# Antibody mutations at the interface with a bacterial DNA-binding protein

The target was a bacterial DNA-binding protein.

Target sequence: MLNAFRNYNRSNLLEVPKIKDLIYEIRGEQVMLDSDLALAYEVETRRINEAVARNKNKFPERFSWILTEDDLLNLRSQFATSSLKNNYGGRRYDIRVFTEQGVAMLATILKSKTAIEISIHIMDAFVTM

Starting antibody Fv, numbered sequentially along each chain: VH: QVQLTESGPGLVAPSQSLSITCTVSGFSLSSYAMHWVRQPPGKGLEWLVVIPALGQTDYNSALKSRLSISKDNSKSQVFLKMNSLQTDDTAMYYCARGELMDYWGQGTTLTVSS VL: DIELTQSPATLSVTPGDSVSLSCRASQSIDSYLHWYQQKSHESPRLLIKYADTLESGIPSRFSGSGSGTDFTLSINSVETEDFGMYFCQQDDSDQLTFGGGTKLEIK

The predicted pose of the binder on its target:
């Protein structure tokens, strides 16, 4: 399941049903991966993580965190395989996740026209969960 | 607590191969990139390689033909191998965690000498 | 490879002085420039990320600035624990490189 989503072209990621399959549950929270957000926003994953690092006060841990070992075990139980491709980011990532509130905050930082429309679709996906 | 510990043979003869290990705790290798960086005595830092959490490994292009990196997530270990050692490979070898290298091990010394 | 040139090679100062360390890149690296401290007999320690963002736990007397090719690490009122080596590092390229370092030493 997860590999199929990660192999989608970018126009498929604009659809709310497709985005919903990239929402996972970790620590009782619905989250998306930094790499999936980067693919959706057409940026490198490092730009997503740079945005958090530069705006640390806007991202309390309940909005975004780096996965712990326990989080990763939970995430792995939610996908068949973990064969992610390096789409736009560097090859040196930690795995960061974002809650709905974290994505909303990220959207205020990523102000491109593309980012705004994609953020609306992502928010719609979280709401229908 | 995040910890990284390098271990290696200490002394190796020229033309032989090196294998050094970084053992980590307090985080998962499935979630973090890992780097190897070396420092010859009294000299600066030289980046060698990164193995990302996901995706492809990047090597220092000048050393790529002699380097390989692998990891065993279940053992929390990263392995660096270097072939055809020469005396100028003598250095402290560090592993470091993450995109920004926010945690470093204490390093392990390699001396290449007859 | 992107070459990082640090200057000066050595700074001799008295505790309480304020200092600036320079790092110049051979091509634009945007803000993908990070600073590390290495005290004698210790491993490097991340100080500044993305040119100007202070790493958690680093004293506020450290600051960074610059973008493109010219970058500066500043230490306001140097303390005795600040003596050691300072390295800049870029990751704009897949070929990560460090500068040659600046040694901050007691006068």

All structures and all effects of sequence changes were inferred from computational predictions rather than measured.

## Heavy-chain CDR-H1 and CDR-H2 with the light-chain loops

Candidate 1 carried heavy-chain S30A in CDR-H1, where the serine had grazed target Leu72. Taken alone, this mutation was predicted to tighten binding, and the candidate became the template. Ala30 lightly touched target Glu69, Leu72 and Ile95, and a methyl group may have suited this partly nonpolar patch better than a hydroxyl.

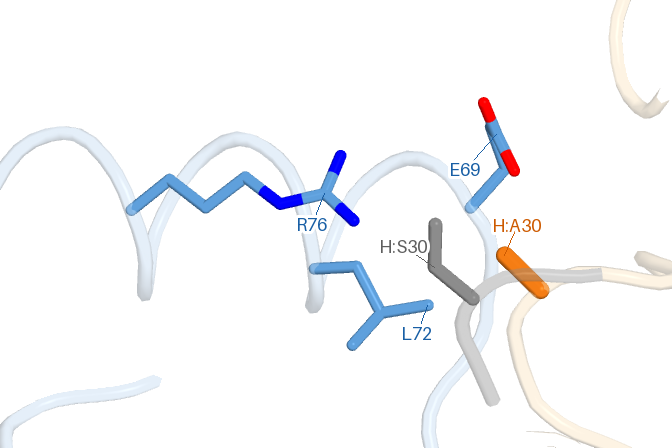
Heavy-chain S30A near target Glu69, Leu72 and Arg76, with the old side chain gray, the new one orange and target residues blue. These views use one predicted model apiece and draw its polar contacts as dashes; the description keeps to bonds found in a majority of the models.

Candidate 2 combined heavy-chain A53Q and L54N with light-chain S31T and Y50H. The heavy-chain residues had contacted target Tyr93, Ile95 and Leu84, while the light-chain pair had hydrogen-bonded to target Arg54. One would expect this variant to bind far more weakly than the template. No reliable pose emerged, although polar replacements against hydrophobic target residues were a plausible cost.

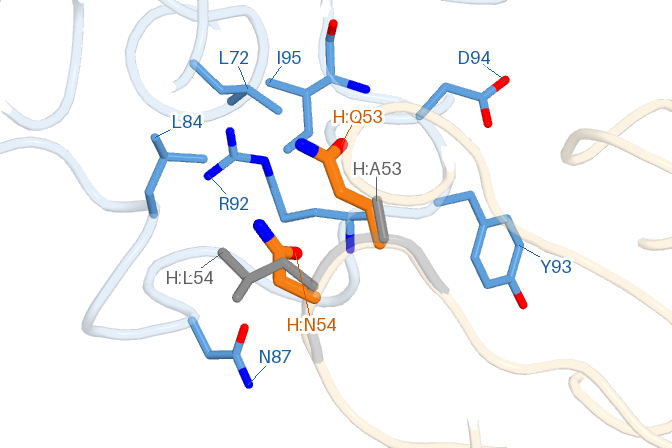
Heavy-chain L54N and A53Q laid onto the template's pose, near target Leu84, Tyr93 and Ile95.

Candidate 3 introduced heavy-chain S28P and P52G and light-chain T53D. The old residues had, respectively, rested on target Glu69, rested on target Arg91, and brushed target Ala53 and Arg54. Against the template, these mutations were predicted to give a far better binder, and all were retained. The pose shifted: heavy-chain Ala30 and Leu54 reached target Thr68, and heavy-chain Ala53 formed a backbone hydrogen bond to target Asp94. Pro28 and Gly52 touched little, so they may have acted through loop shape, while light-chain Asp53 placed a complementary charge against target Arg54.

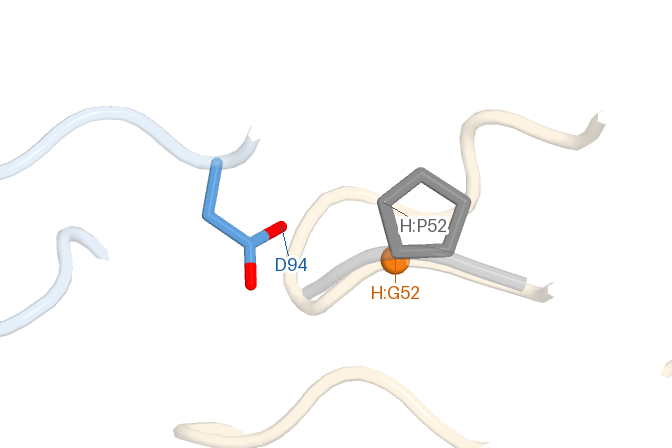
Heavy-chain P52G near target Asp94, with the old binder laid onto the new pose.

Candidate 4 carried heavy-chain V50L and Q56N and light-chain Y32W. Val50 had lacked a steady contact, Gln56 had hydrogen-bonded to target Asp94, and Tyr32 had lain against target Arg46 and Arg47, hydrogen-bonding to the latter. Predicted binding was about level with the template, which was kept. Asn56 and Trp32 gave up those hydrogen bonds but added packing on target Tyr93 and Glu50, respectively, perhaps an even exchange.

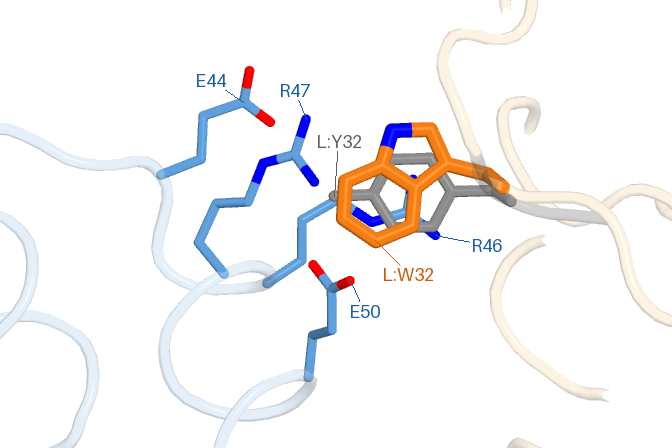
Light-chain Y32W beside target Arg46, Arg47 and Glu50.

Candidate 5 combined heavy-chain G55N with light-chain Y32M and D94G. Gly55 and light-chain Asp94 had only skimmed target Glu69 and Arg92, whereas Tyr32 had packed against target Arg46 and Arg47. Together, the mutations were predicted to weaken binding greatly. The model found no dependable pose, but methionine's lack of a flat ring to lay against arginines may have contributed.

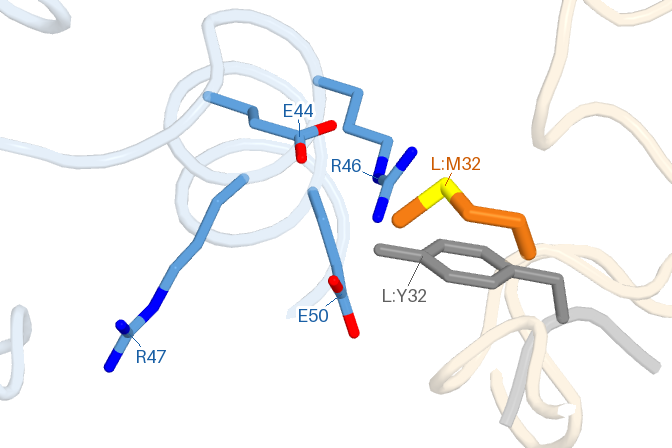
Light-chain Y32M beside target Arg46, Arg47 and Glu50.

Candidate 6 carried heavy-chain S31N and L54F and light-chain D53N and S93G. Ser31 had grazed target Ile66 and Thr68, and Leu54 had packed on a patch including target Thr68, Glu69 and Leu72. Asp53 had lain on target Arg54, and Ser93 had made a backbone hydrogen bond to target Arg92. Much weaker binding than the template's was expected. Phe54 still packed extensively, but Gly93 lost contact and Asn53 lacked the charge, either of which may have mattered.

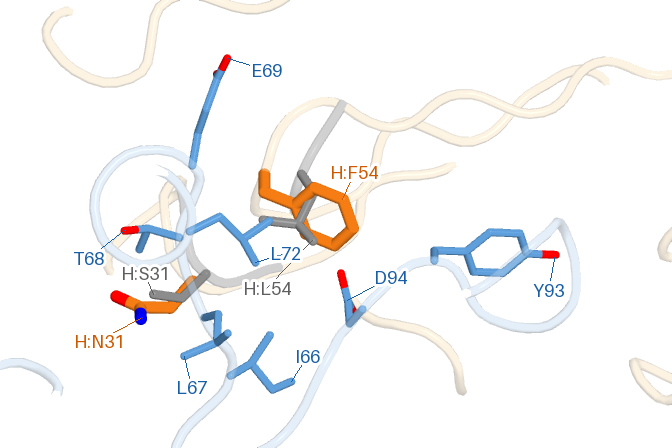
Heavy-chain L54F and S31N near target Ile66, Thr68, Glu69 and Leu72.

Candidate 7 joined heavy-chain A33T and L54I to light-chain S31T and Y32W. Ala33 had only brushed target Asp94, and Leu54 had covered the target's Leu72 patch. Ser31 had brushed target Arg47 and Glu50, next to Tyr32 on target Arg46 and Arg47. The set was predicted to yield a better binder and became the template. Thr33 hydrogen-bonded to target Asp94 through both backbone and side chain, and Thr31 bonded to target Arg47. Ile54 kept to target Thr68, Glu69 and Leu72, while Trp32 added target Glu50. The new hydrogen bonds were a plausible source of the gain, though no mutation was isolated.

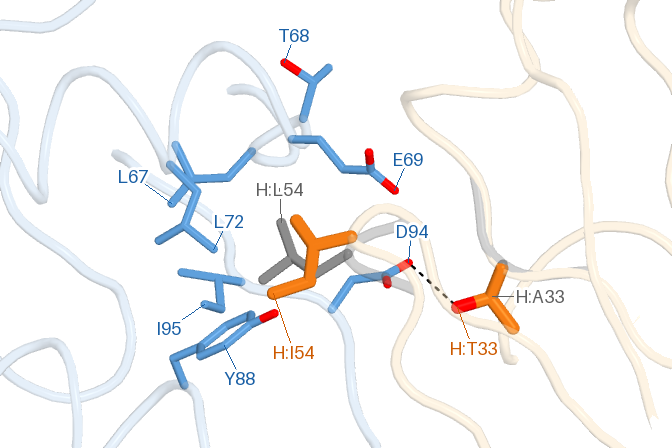
Heavy-chain L54I and A33T near target Thr68, Glu69, Leu72 and Asp94.

## Light-chain CDR-L3 and CDR-L2 with the heavy-chain loops

Candidate 8 carried only light-chain D92N, at a CDR-L3 residue that had grazed target Arg46. Computed binding was essentially flat, and the template was unchanged. Asn92 made the same marginal contact, suggesting that this charge contributed little.

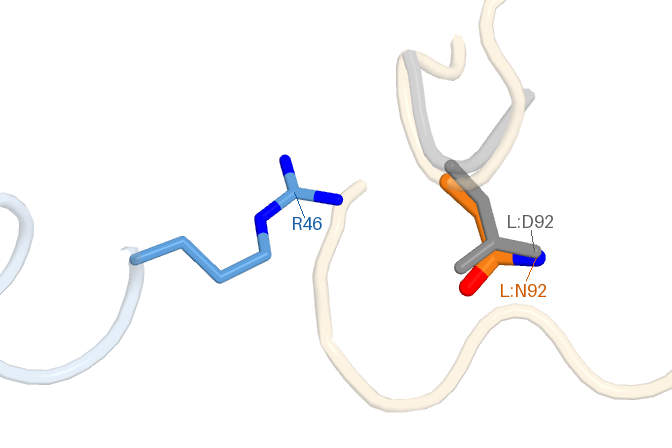
Light-chain D92N beside target Arg46.

Candidate 9 combined heavy-chain G52R with light-chain D52A and D53Q. Gly52 had sat close to target Asp94, Asp52 had formed a salt bridge with target Arg54, and Asp53 had packed on that arginine. The modelled variant bound far less tightly than the template. Arg52 reached target Arg92 and Tyr93, but the salt bridge disappeared, as did heavy-chain Ile54's packing on target Thr68 and Glu69. The bulky arginine may have displaced CDR-H2 while the light chain lost its charge pairing.

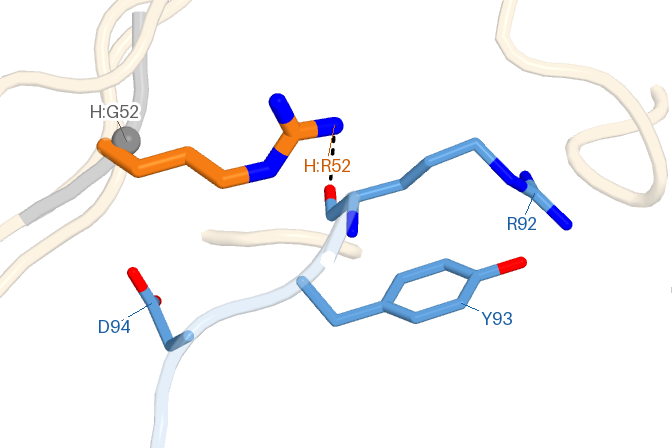
Heavy-chain G52R near target Arg92, Tyr93 and Asp94.

Candidate 10 carried heavy-chain I54F and light-chain D52L and D53W. The isoleucine had packed on target Thr68, Glu69 and Leu72, and both aspartates had engaged target Arg54. One would expect a far weaker complex than with the template. No pose was trustworthy, but hydrophobic replacements would have left target Arg54 without its acidic partners.

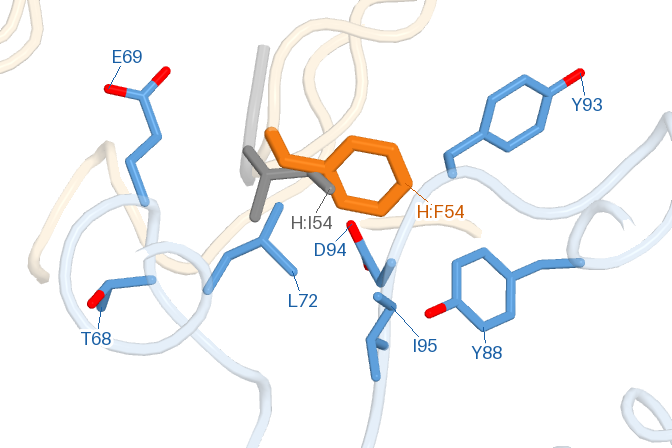
Heavy-chain I54F near target Thr68, Glu69 and Leu72.

Candidate 11 introduced heavy-chain T33A and E99D and light-chain W32Y and D53T. Thr33 had hydrogen-bonded to target Asp94, and Glu99 in CDR-H3 to its backbone. Trp32 had covered target Arg46, Arg47 and Glu50, and Asp53 had touched target Arg54. These mutations were predicted to leave a much poorer binder. Tyr32 and Thr53 bonded to target Glu50 and Arg54, respectively, but neither Ala33 nor the shorter Asp99 bonded to target Asp94. Asp99 also remained near that like charge, a probable penalty.

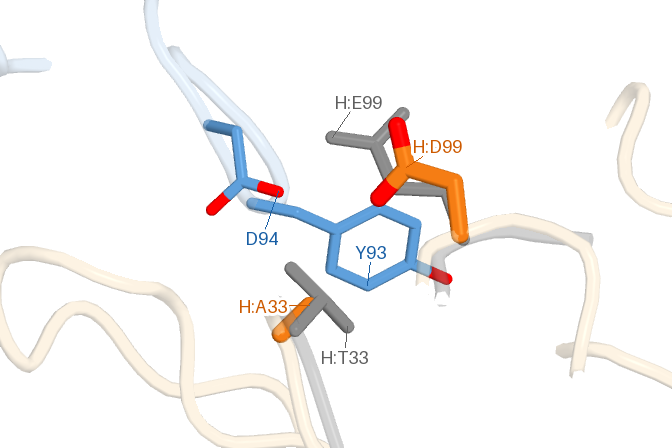
Heavy-chain E99D and T33A beside target Tyr93 and Asp94.

Candidate 12 carried light-chain D92Y, replacing the aspartate at the edge of target Arg46. Predicted binding stayed roughly level, and the template was retained. Tyr92 only skimmed target Arg46 and Tyr93, consistent with a tolerant peripheral position.

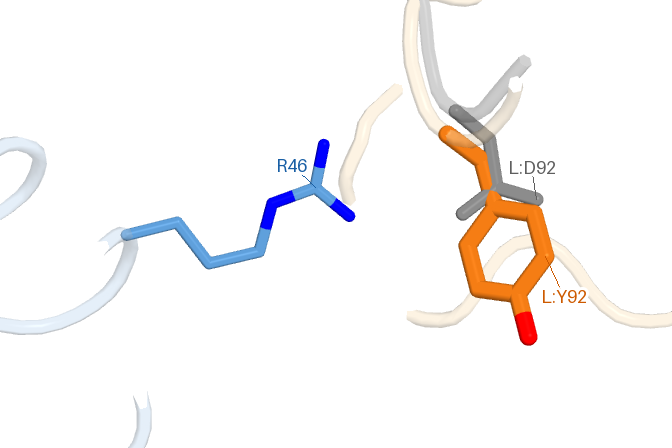
Light-chain D92Y beside target Arg46.

## Heavy-chain CDR-H2 with light-chain CDR-L1 and its neighbors

Candidate 13 combined heavy-chain I54L and Q56S with light-chain W32Y. Ile54 had occupied the target's Leu72 patch, Gln56 had hydrogen-bonded to target Asp94 and the Tyr93 backbone, and Trp32 had covered target Arg46, Arg47 and Glu50. The variant was predicted to bind less tightly than the template. Leu54 added target Ile95 and Tyr32 engaged only target Arg46, while Ser56 no longer reached target Asp94. Heavy-chain Thr33 and Glu99 also lost bonds to that aspartate, which may explain the decline.

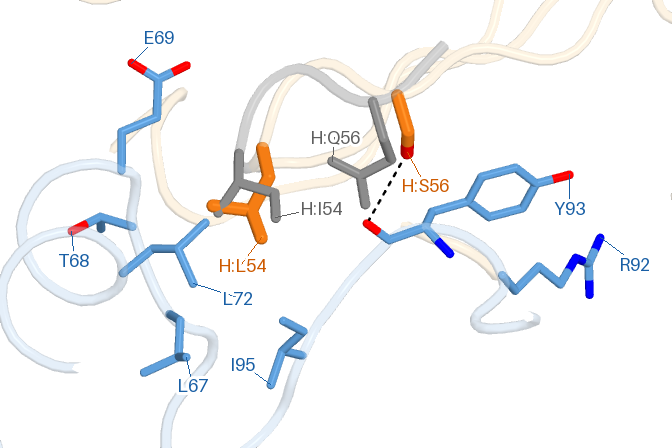
Heavy-chain I54L and Q56S near target Thr68, Leu72, Tyr93 and Ile95.

Candidate 14 carried heavy-chain V50I and I54L and light-chain Y50N and L96R. Val50 and Leu96 had grazed target Arg92, Ile54 had lain on the target's Leu72 patch, and Tyr50 had contacted target Glu50, Ala53 and Arg54. Far weaker binding was expected, and the complex could not be placed with confidence. Losing the tyrosine ring and setting an arginine near target Arg92 were both possible causes.

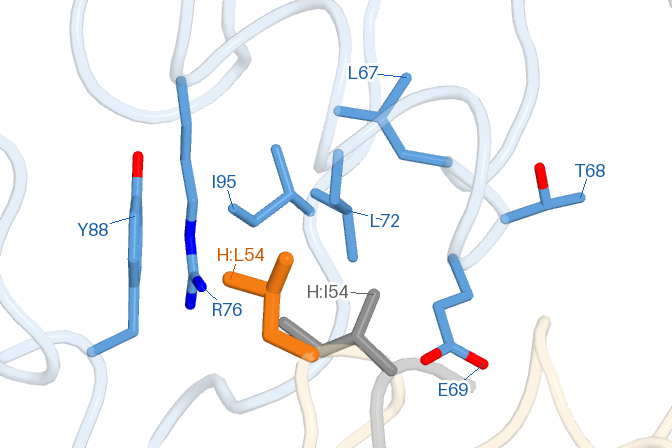
Heavy-chain I54L near target Thr68, Glu69 and Leu72.

Candidate 15 carried light-chain W32Y alone, replacing the ring on target Arg46, Arg47 and Glu50. Against the template, it was predicted to leave binding about unchanged, and Trp32 was kept. Tyr32 packed on both arginines and hydrogen-bonded to target Arg47. Either ring apparently served, so this mutation alone probably did not explain the declines of candidates 11 and 13.

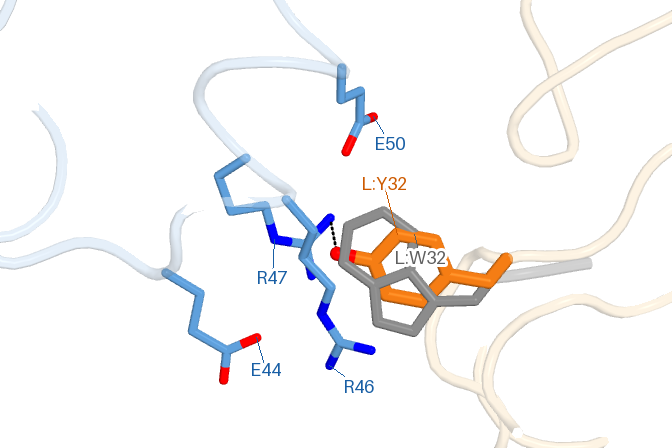
Light-chain W32Y beside target Arg46, Arg47 and Glu50.

Candidate 16 combined heavy-chain A30S, G52A and I54L with light-chain W32Y. Ala30 and Ile54 had shared target Thr68, Gly52 had brushed target Asp94, and Trp32 had lain on target Arg46, Arg47 and Glu50. Computed binding was down relative to the template. The new residues kept broadly similar contacts, but heavy-chain Gln56 lost its bond to target Asp94. Because W32Y alone was neutral, the heavy-chain mutations were the likelier cause, perhaps by nudging CDR-H2.

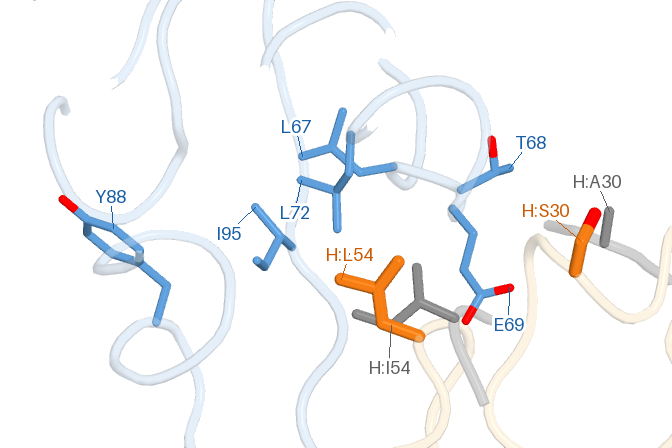
Heavy-chain I54L and A30S near target Thr68, Glu69 and Leu72.

Candidate 17 carried heavy-chain A53K, I54M and Q56D and light-chain K49M. Heavy-chain Ala53 and Gln56 had hydrogen-bonded to target Asp94, Ile54 had packed on the target's Leu72 patch, and framework Lys49 had rested on target Ala53. The variant was predicted to bind far less tightly than the template. Its pose was unresolved, but Asp56 could have repelled target Asp94.

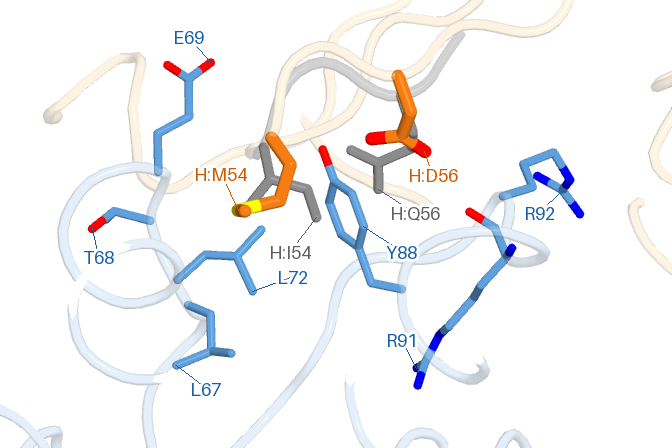
Heavy-chain I54M and Q56D laid onto the template's pose, near target Thr68, Leu72 and Arg92.

## The complete interface

Candidate 7 was the best design overall, with a confidently modelled interface and far better predicted binding than the starting antibody. It carried heavy-chain S28P, S30A, A33T, P52G and L54I and light-chain S31T, Y32W and T53D.

Final sequence: VH: QVQLTESGPGLVAPSQSLSITCTVSGFPLASYTMHWVRQPPGKGLEWLVVIGAIGQTDYNSALKSRLSISKDNSKSQVFLKMNSLQTDDTAMYYCARGELMDYWGQGTTLTVSS VL: DIELTQSPATLSVTPGDSVSLSCRASQSIDTWLHWYQQKSHESPRLLIKYADDLESGIPSRFSGSGSGTDFTLSINSVETEDFGMYFCQQDDSDQLTFGGGTKLEIK

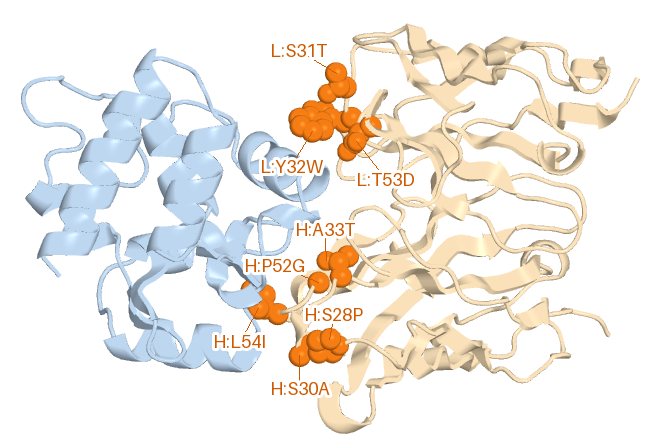
The final complex, with the target pale blue, the binder pale orange and side chains that differ from the start as orange spheres.

On the heavy chain, the predictions favored hydrogen bonds to target Asp94 from Thr33, Gln56 and the Ala53 backbone, with Glu99 long enough to reach the aspartate's backbone while packing on target Tyr93. They also favored glycine at position 52, and aliphatic Ala30 and Ile54 against the patch formed by target Thr68, Glu69 and Leu72.

On the light chain, they favored acidic residues facing target arginines: Asp30 with Arg47, Asp52 and Asp53 with Arg54, Asp91 with Arg46, and Asp94 with Arg92. Thr31 supplied a hydrogen bond to target Arg47, and Tyr50 a ring against target Glu50 and Ala53. Position 32 accepted tryptophan or tyrosine, and position 92 tolerated both replacements tried.

The predictions disfavored candidates that removed the acids near target Arg54, shortened the side chains bonding to target Asp94 (apart from one neutral set containing heavy-chain Q56N), enlarged heavy-chain Gly52, or replaced light-chain Tyr50. These changes always came with others, so their individual costs remained uncertain.